Target, an 8-oxo-dGTP diphosphatase from Mycoplasmatota: MMIFKYTLVFIKCEDEILLINREKPSWMGRWNGIGGRIEDGETPDECAKRELFEETGMVVDDLQCLAKVGWIISDDYETLGGMYCYLGEIDHSKKIHTPVKTDEGIIDWKKISWIMDEENTGIPDNIPTFLPGMLVGDYKTYLCKYLHKFDLLGETIEHSLEFPDIKIK

Starting binder, a nanobody: EVQLVESGGGLVQPGGSLRLSCVGSGRMSKLIMMGWYRQAPGQEPEFLARIVGRGITDYADSVKGRFTISRDLAKSTVYLQMDYLKPEDTAVYYCNALYATDLKLAWGQGTQVTVSS

Backbone model:
């Protein structure tokens, strides 16, 4: 689908999720999931696995797509975009040691209680909206609305749990 | 071991209203989500509504516009306001919750709602 051009991958170990704080735009300066742009001829599943390996060196075969998360800026459909969101779980024996500096940024395990804390400003504002459903296996499509054209880190977000019909041409 | 207790079920006429309550033993500051499901005899459980971190709400299409989920942080309670009830809303209503402290989905024992003339 042309508007869902990215993947986002959460790897969970016990009560922690592996996140990355990227050194480059977008989402620089906040902890986000592993991921990136889907390449030509690549499926979302292939992209999720490739990005996970490229950014962390990890191989997790059983990644589940449990959400699609769209975004729109200033209700301008020309800005409409989105990502496929994956969850994988590993046992403690496969847990990599962190923090680690990588070419993409710093990766580190973060407590789910920290991620979900209402006072937390260190993550993208949309994660607390869609991550809970993923944790219980409830697939859903979400739409996150931003008021500012270039502020994808969102100082103001209107979260929508309905995704508008988008005709692909 | 989080405990959840539903209340507020009962018999109501078509077009009427009921307010369900779900009281949880977990700390509201650790609540990841709390939701409502229903199950009629011989049917699969049906998702109705949930409230997730920072108070964001989500509804099934079948109840959107008729049901409203809300929370009272001081009372550790989540409510489901049900308006314009129909006979097909007859079911056992369950709340569930996920807390960051143990990451185990907890379920209440259910409360019966019957919509009948």
């Amino acid at each position: 689908m042309m508007i869902f051009k990215y993947t986002l991958v959460f790897i969970k170990c016990e009560d922690e999720i592996l996140l990355i704080n990227r050194e480059k735009p977008s989402w620089m300066g906040r902890w986000n999931g592993i991921g990136g742009r889907i390449e030509d001829g690549e499926t979302p599943d292939e992209c999720a696995k490739r990005e996970l390996f490229e950014e962390t060196g990890m191989v997790v075969d059983d990644l589940q797509c449990l959400a699609k998360v769209g975004w729109i800026i200033s209700d301008d459909y020309e800005t409409l975009g989105g990502m496929y969101c994956y969850l994988g779980e590993i046992d403690h024996s496969k847990k990599i040691h962190t923090p680690v500096k990588t070419d993409e940024g710093i990766i580190d395990w973060k407590k789910i209680s920290w991620i979900m804390d209402e006072e937390n400003t260190g993550i993208p504002d949309n994660i607390p909206t869609f991550l809970p459903g993923m944790l219980v296996g409830d697939y859903k499509t979400y739409l996150c609305k931003y008021l500012h054209k270039f502020d994808l880190l969102g100082e103001t977000i209107e979260h929508s749990l309905e995704f508008p019909d988008i005709k692909i041409k | 071991e989080v405990q959840l207790v539903e209340s507020g079920g009962g018999l109501v006429q078509p077009g009427g209203s009921l307010r369900l309550s779900c009281v949880g033993s977990g700390r509201m500051s650790k609540l990841i989500m709390m939701g409502w499901y229903r199950q009629a005899p011989g049917q699969e459980p049906e998702f109705l509504a949930r409230i997730v971190g920072r108070g964001i709400t989500d509804y099934a299409d079948s109840v959107k516009g008729r049901f409203t989920i809300s929370r009272d942080l001081a009372k550790s309670t989540v409510y489901l306001q049900m308006d314009y009830l129909k006979p097909e809303d007859t079911a056992v209503y369950y709340c569930n919750a996920l807390y960051a402290t143990d990451l185990k989905l907890a379920w209440g024992q259910g409360t019966q709602v019957t919509v009948s003339s």

The site combines largely nonpolar helical residues of the target (I112, M116, P128, P132, L135, V136) with charged loop and strand residues (E118, D138, K140). All three binder CDRs reach it. Numbering is sequential along each chain, not by an antibody scheme. Every structure and outcome here comes from computation rather than measurement.

## Positions 54 and 103

Q: Does R54T/L103I gain or lose predicted affinity relative to the starting binder?

A: It loses predicted affinity. Binder R54 lies against target E118 and P128 and hydrogen-bonds to E118 and N120, whereas threonine only grazes P128. Binder R71 also loses its salt bridge to E118. In CDR3, I103 keeps target D15 and I112 and adds K12, so the shortened residue 54 is the likelier cause.

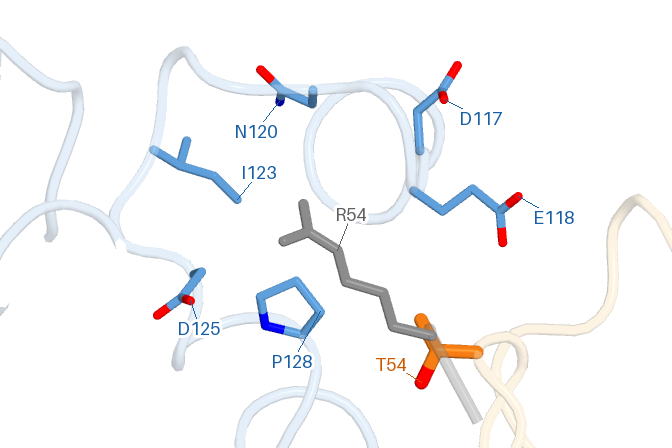
R54T near target E118, N120 and P128, with the old side chain gray, the new one orange and target residues blue. The close-ups each come from a single predicted structure, whose polar contacts are dashed; the text goes by what most predictions agree on, which may be fewer bonds.

## Positions 32, 53 and 56

Q: Is I32D/G53Q/I56N predicted to bind more tightly than the running best?

A: No, it fares far worse, with no reliable pose. Originally, binder I32 rests on target M116 and P132, G53 brushes M116 and P128, and I56 meets T129 and H159. Burying a charge or crowding the glycine's space could explain this.

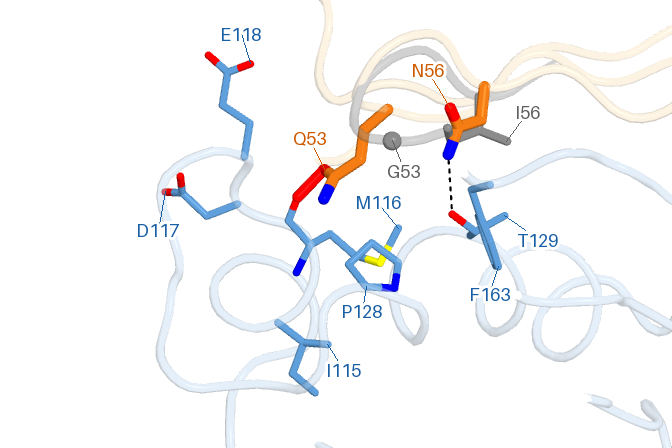
G53Q and I56N with target M116, P128 and T129.

## Positions 54 and 57

Q: Would R54T/T57I hurt the binder's modelled grip?

A: Yes, severely, and the complex cannot be modelled with confidence. Binder T57 only skims target L161. Losing R54's hydrogen bonds is again suspect, though the earlier R54T mutant kept a pose, so I57 may contribute.

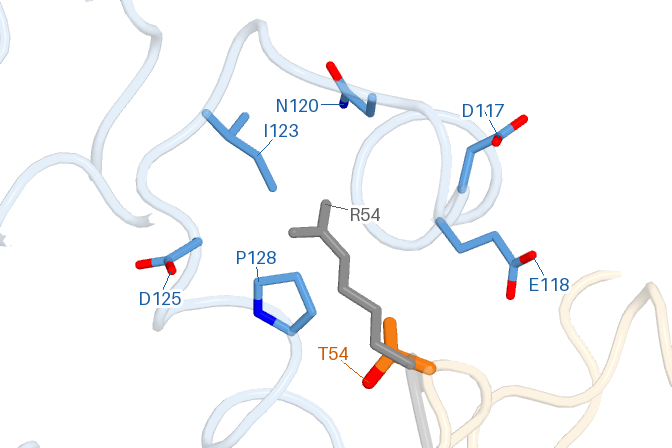
R54T beside target E118, N120 and P128.

## Position 105

Q: Suppose L105Q is swapped in. Is that a predicted upgrade?

A: No, a downgrade. Leucine and glutamine at this CDR3 position both lie against target V136. Glutamine is more polar, but the contacts alone do not explain the loss.

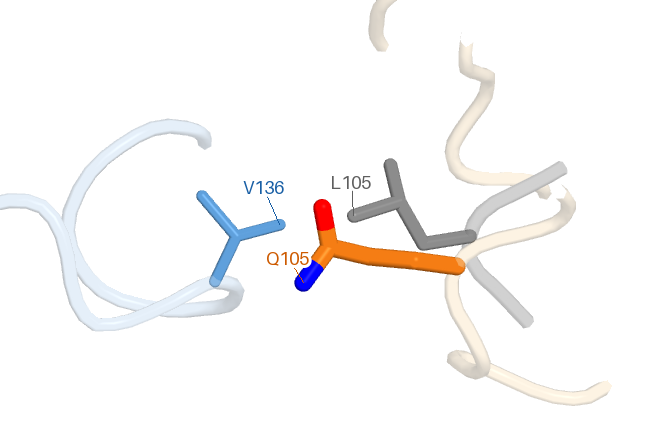
L105Q next to target V136.

## Positions 33 and 56

Q: Does M33L/I56A gain or lose affinity against the running best?

A: It gains predicted affinity and becomes the running best. In CDR1, leucine keeps methionine's contacts with target P132 and V136, perhaps fitting this nonpolar surface with less flexibility. In CDR2, alanine gives up isoleucine's contact with target H159 and scarcely reaches T129. Neither change can be credited alone.

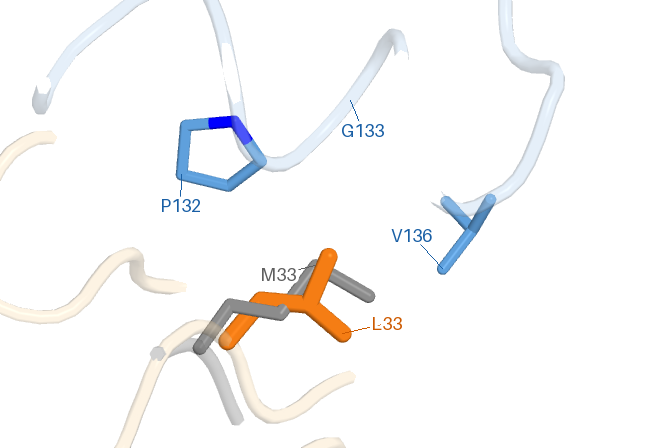
M33L facing target P132, G133 and V136.

## Positions 30, 101 and 105

Q: Does K30Q/T101N/L105Q bind more tightly?

A: Yes, it is predicted to, and all three changes carry forward. Binder Q30 brushes target S113, where lysine had no stable contact; residue 101 has none either way. Q105 rests on target V136, which L105 by now only grazes. Binder I32 and A100 pick up target I112, and L98 picks up V136. Since L105Q alone lost earlier, its effect may depend on its surroundings, or the other changes may outweigh it.

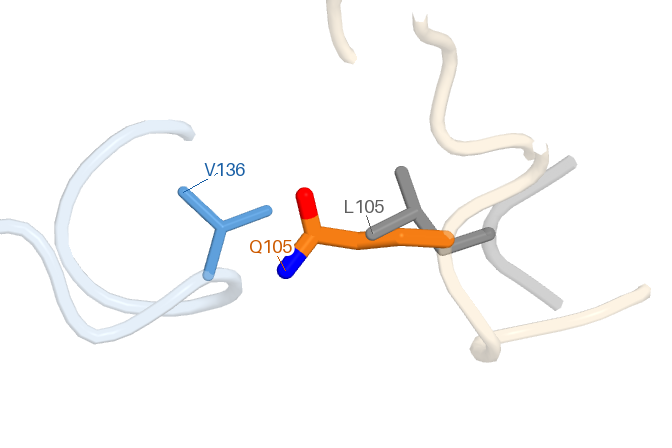
L105Q alongside target V136.

## Positions 53, 58 and 98

Q: Would G53K/D58E/L98S weaken the grip?

A: Yes, predicted binding drops sharply, with no trustworthy pose. Lysine adds bulk where binder G53 skims target M116 and E118. Glutamate lengthens D58, which forms a salt bridge with target K140, and serine removes L98's nonpolar contact with target V136. Any of these could be responsible.

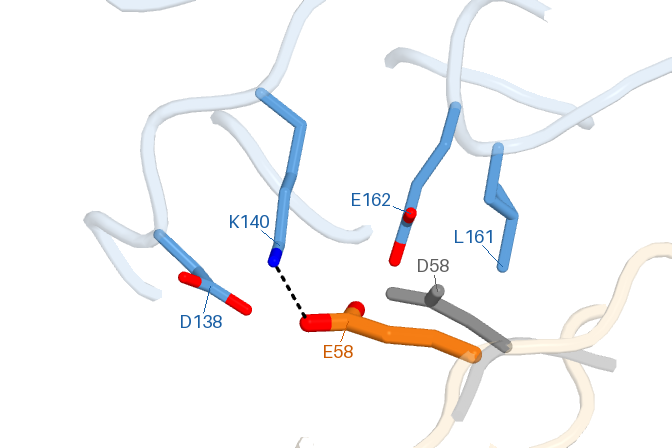
D58E near target D138, K140 and L161.

## Position 99

Q: Would swapping in Y99D be an upgrade?

A: Yes, a predicted upgrade, and it joins the running best. Neither side chain steadily touches the target, so the effect is probably indirect, perhaps through CDR3's shape. Binder Q30 now sits against target S113 and hydrogen-bonds to its backbone. Binder I32 trades target I112 and L135 for M116, while R50 loses its packing against target D138 but keeps the salt bridge.

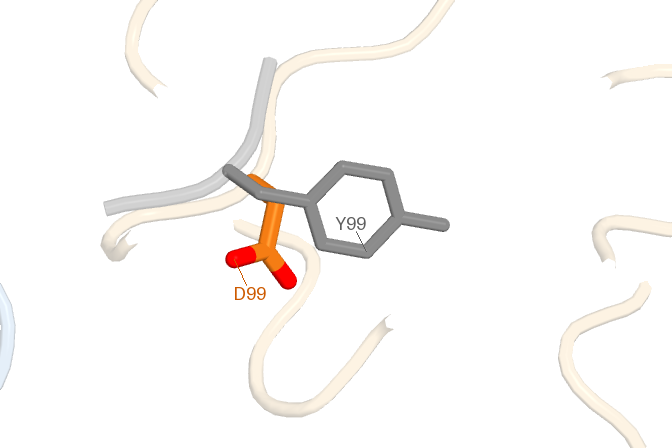
Y99D, with no target residue close enough to draw.

## Positions 102 and 103

Q: Is affinity gained or lost with D102T/L103V?

A: Gained, by prediction, and both changes are kept. Binder residue 102 has no lasting contact before or after. V103 retains leucine's contacts with target D15 and I112 and adds K12 and L135. The compact, branched side chain may seat better, though removing D102's charge could also help.

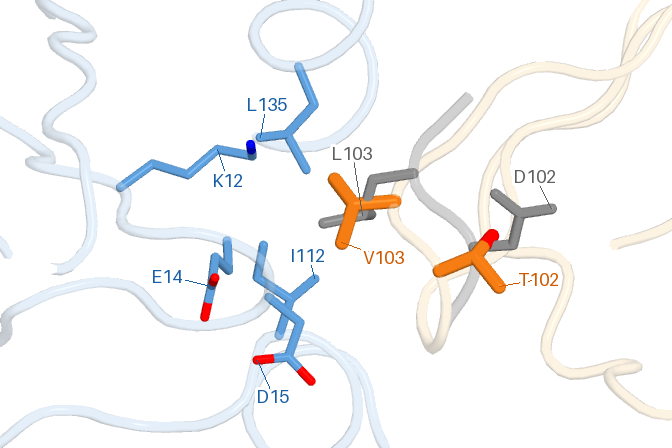
L103V and D102T with target K12, D15, I112 and L135.

## Positions 50 and 59

Q: Does R50L/Y59F bind more tightly than the running best?

A: No, predicted binding is essentially unchanged, and the running best stays. Binder R50 pairs with target D138 but sits near the like charge of K140. Leucine drops both interactions and leans on K140, so loss and relief may cancel. F59 brushes target H159, where tyrosine had no stable contact. Binder L33, V52 and R54 lose target V136, P132 and D117, respectively.

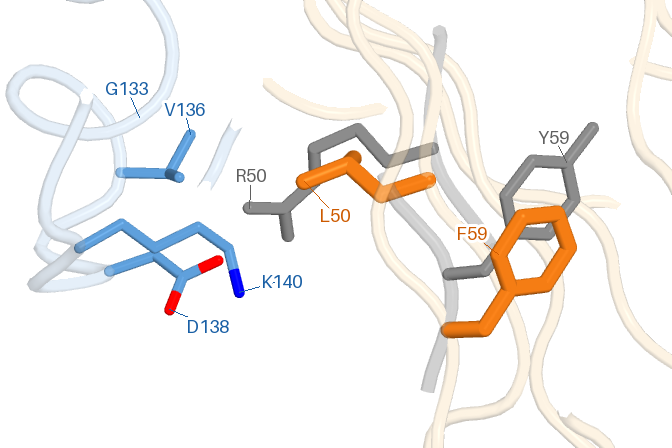
R50L and Y59F with target V136, D138 and K140.

## Positions 30 and 53

Q: Would Q30G/G53S hurt the grip?

A: Yes, the predicted loss is large. Glycine at binder position 30 cannot make glutamine's hydrogen bond to target S113. S53 still skims target M116 and E118 but no longer P128 or P132, and binder V52 leaves target T129. Even a small side chain at 53 may displace CDR2.

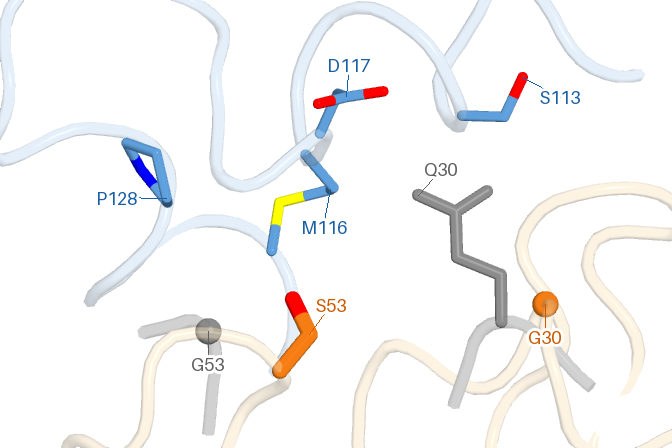
Q30G and G53S near target S113, M116 and P128.

## Positions 33 and 54

Q: Suppose L33K/R54L goes in. Is that an upgrade?

A: No, a steep predicted downgrade. Binder K33 gains target G133 and a salt bridge to D138, but lays a charged side chain over nonpolar P132 and V136, which may be costly. L54 keeps only target E118, losing P128 and arginine's hydrogen bonds to the D117 and N120 backbone. Binder V52 also leaves P132.

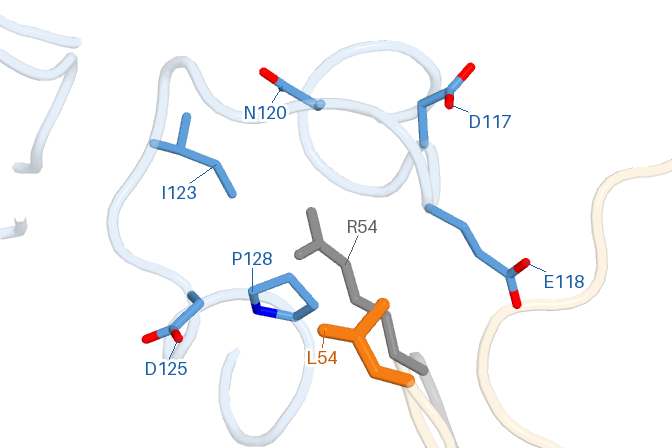
R54L beside target D117, E118, N120 and P128.

## Positions 30 and 103

Q: Does Q30N/V103A gain or lose affinity?

A: It loses predicted affinity. Binder N30, one carbon shorter than glutamine, no longer holds target S113. A103 keeps target D15 but gives up valine's contacts with K12, I112 and L135. Both side chains seem too short.

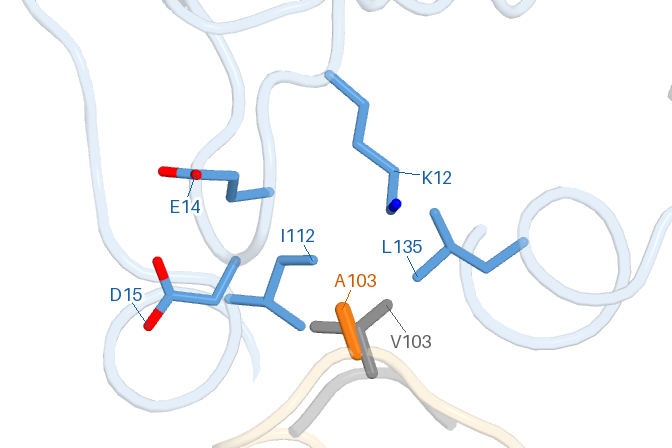
V103A with target K12, D15, I112 and L135.

## Position 100

Q: Does A100V tighten binding?

A: No, modelled binding is weaker. Valine in CDR3 keeps alanine's contacts with target I112 and S113 and adds M116, but binder Q30 loses its hold on S113. The extra bulk probably displaces that glutamine.

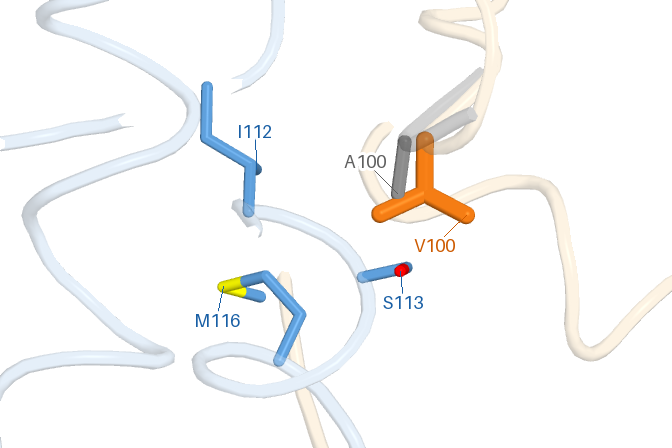
A100V against target I112, S113 and M116.

## Positions 30 and 32

Q: Would Q30T/I32F loosen the binder's hold?

A: Yes, greatly, according to the prediction. Binder T30 loses glutamine's hydrogen bond to target S113. F32 keeps target M116 but loses P132, suggesting the ring fits less well than isoleucine.

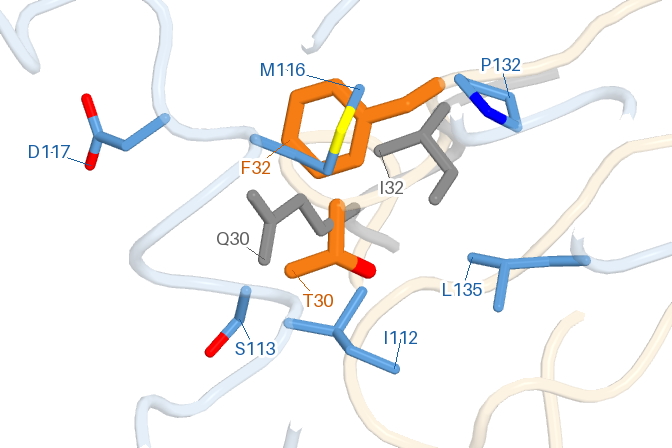
I32F and Q30T with target S113, M116 and P132.

## What the target wants

The best design carries K30Q/M33L/I56A/Y99D/T101N/D102T/L103V/L105Q. It is predicted to bind far better than the start, with a confidently modelled interface.

Final binder: EVQLVESGGGLVQPGGSLRLSCVGSGRMSQLILMGWYRQAPGQEPEFLARIVGRGATDYADSVKGRFTISRDLAKSTVYLQMDYLKPEDTAVYYCNALDANTVKQAWGQGTQVTVSS

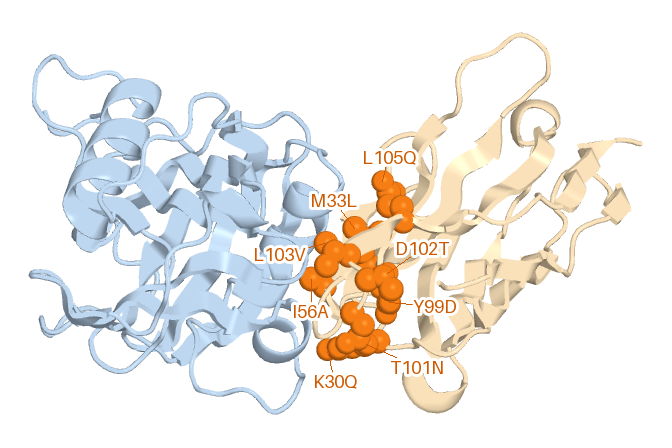
The final complex, with the target pale blue, the binder pale orange and side chains that differ from the start as orange spheres.

The predictions favor a core of aliphatic binder residues: I32 and L33 around target P132, V52 on T129 and P132, L98 on L135 and V136, and V103 against I112 and L135. They favor long polar side chains that reach the target's backbone, Q30 to S113 and R54 to D117 and N120. Binder D58 pairs with target K140, while R50's salt bridge to target D138 appears replaceable. Aspartate beats tyrosine at binder position 99 without steady contact.

The predictions argue against shortening binder residues 30 or 54, enlarging G53 or A100, shrinking 103 to alanine, charge at 32 or 33, and a ring at 32. Apart from A100V, these warnings come from combined changes, so each position's share remains an inference.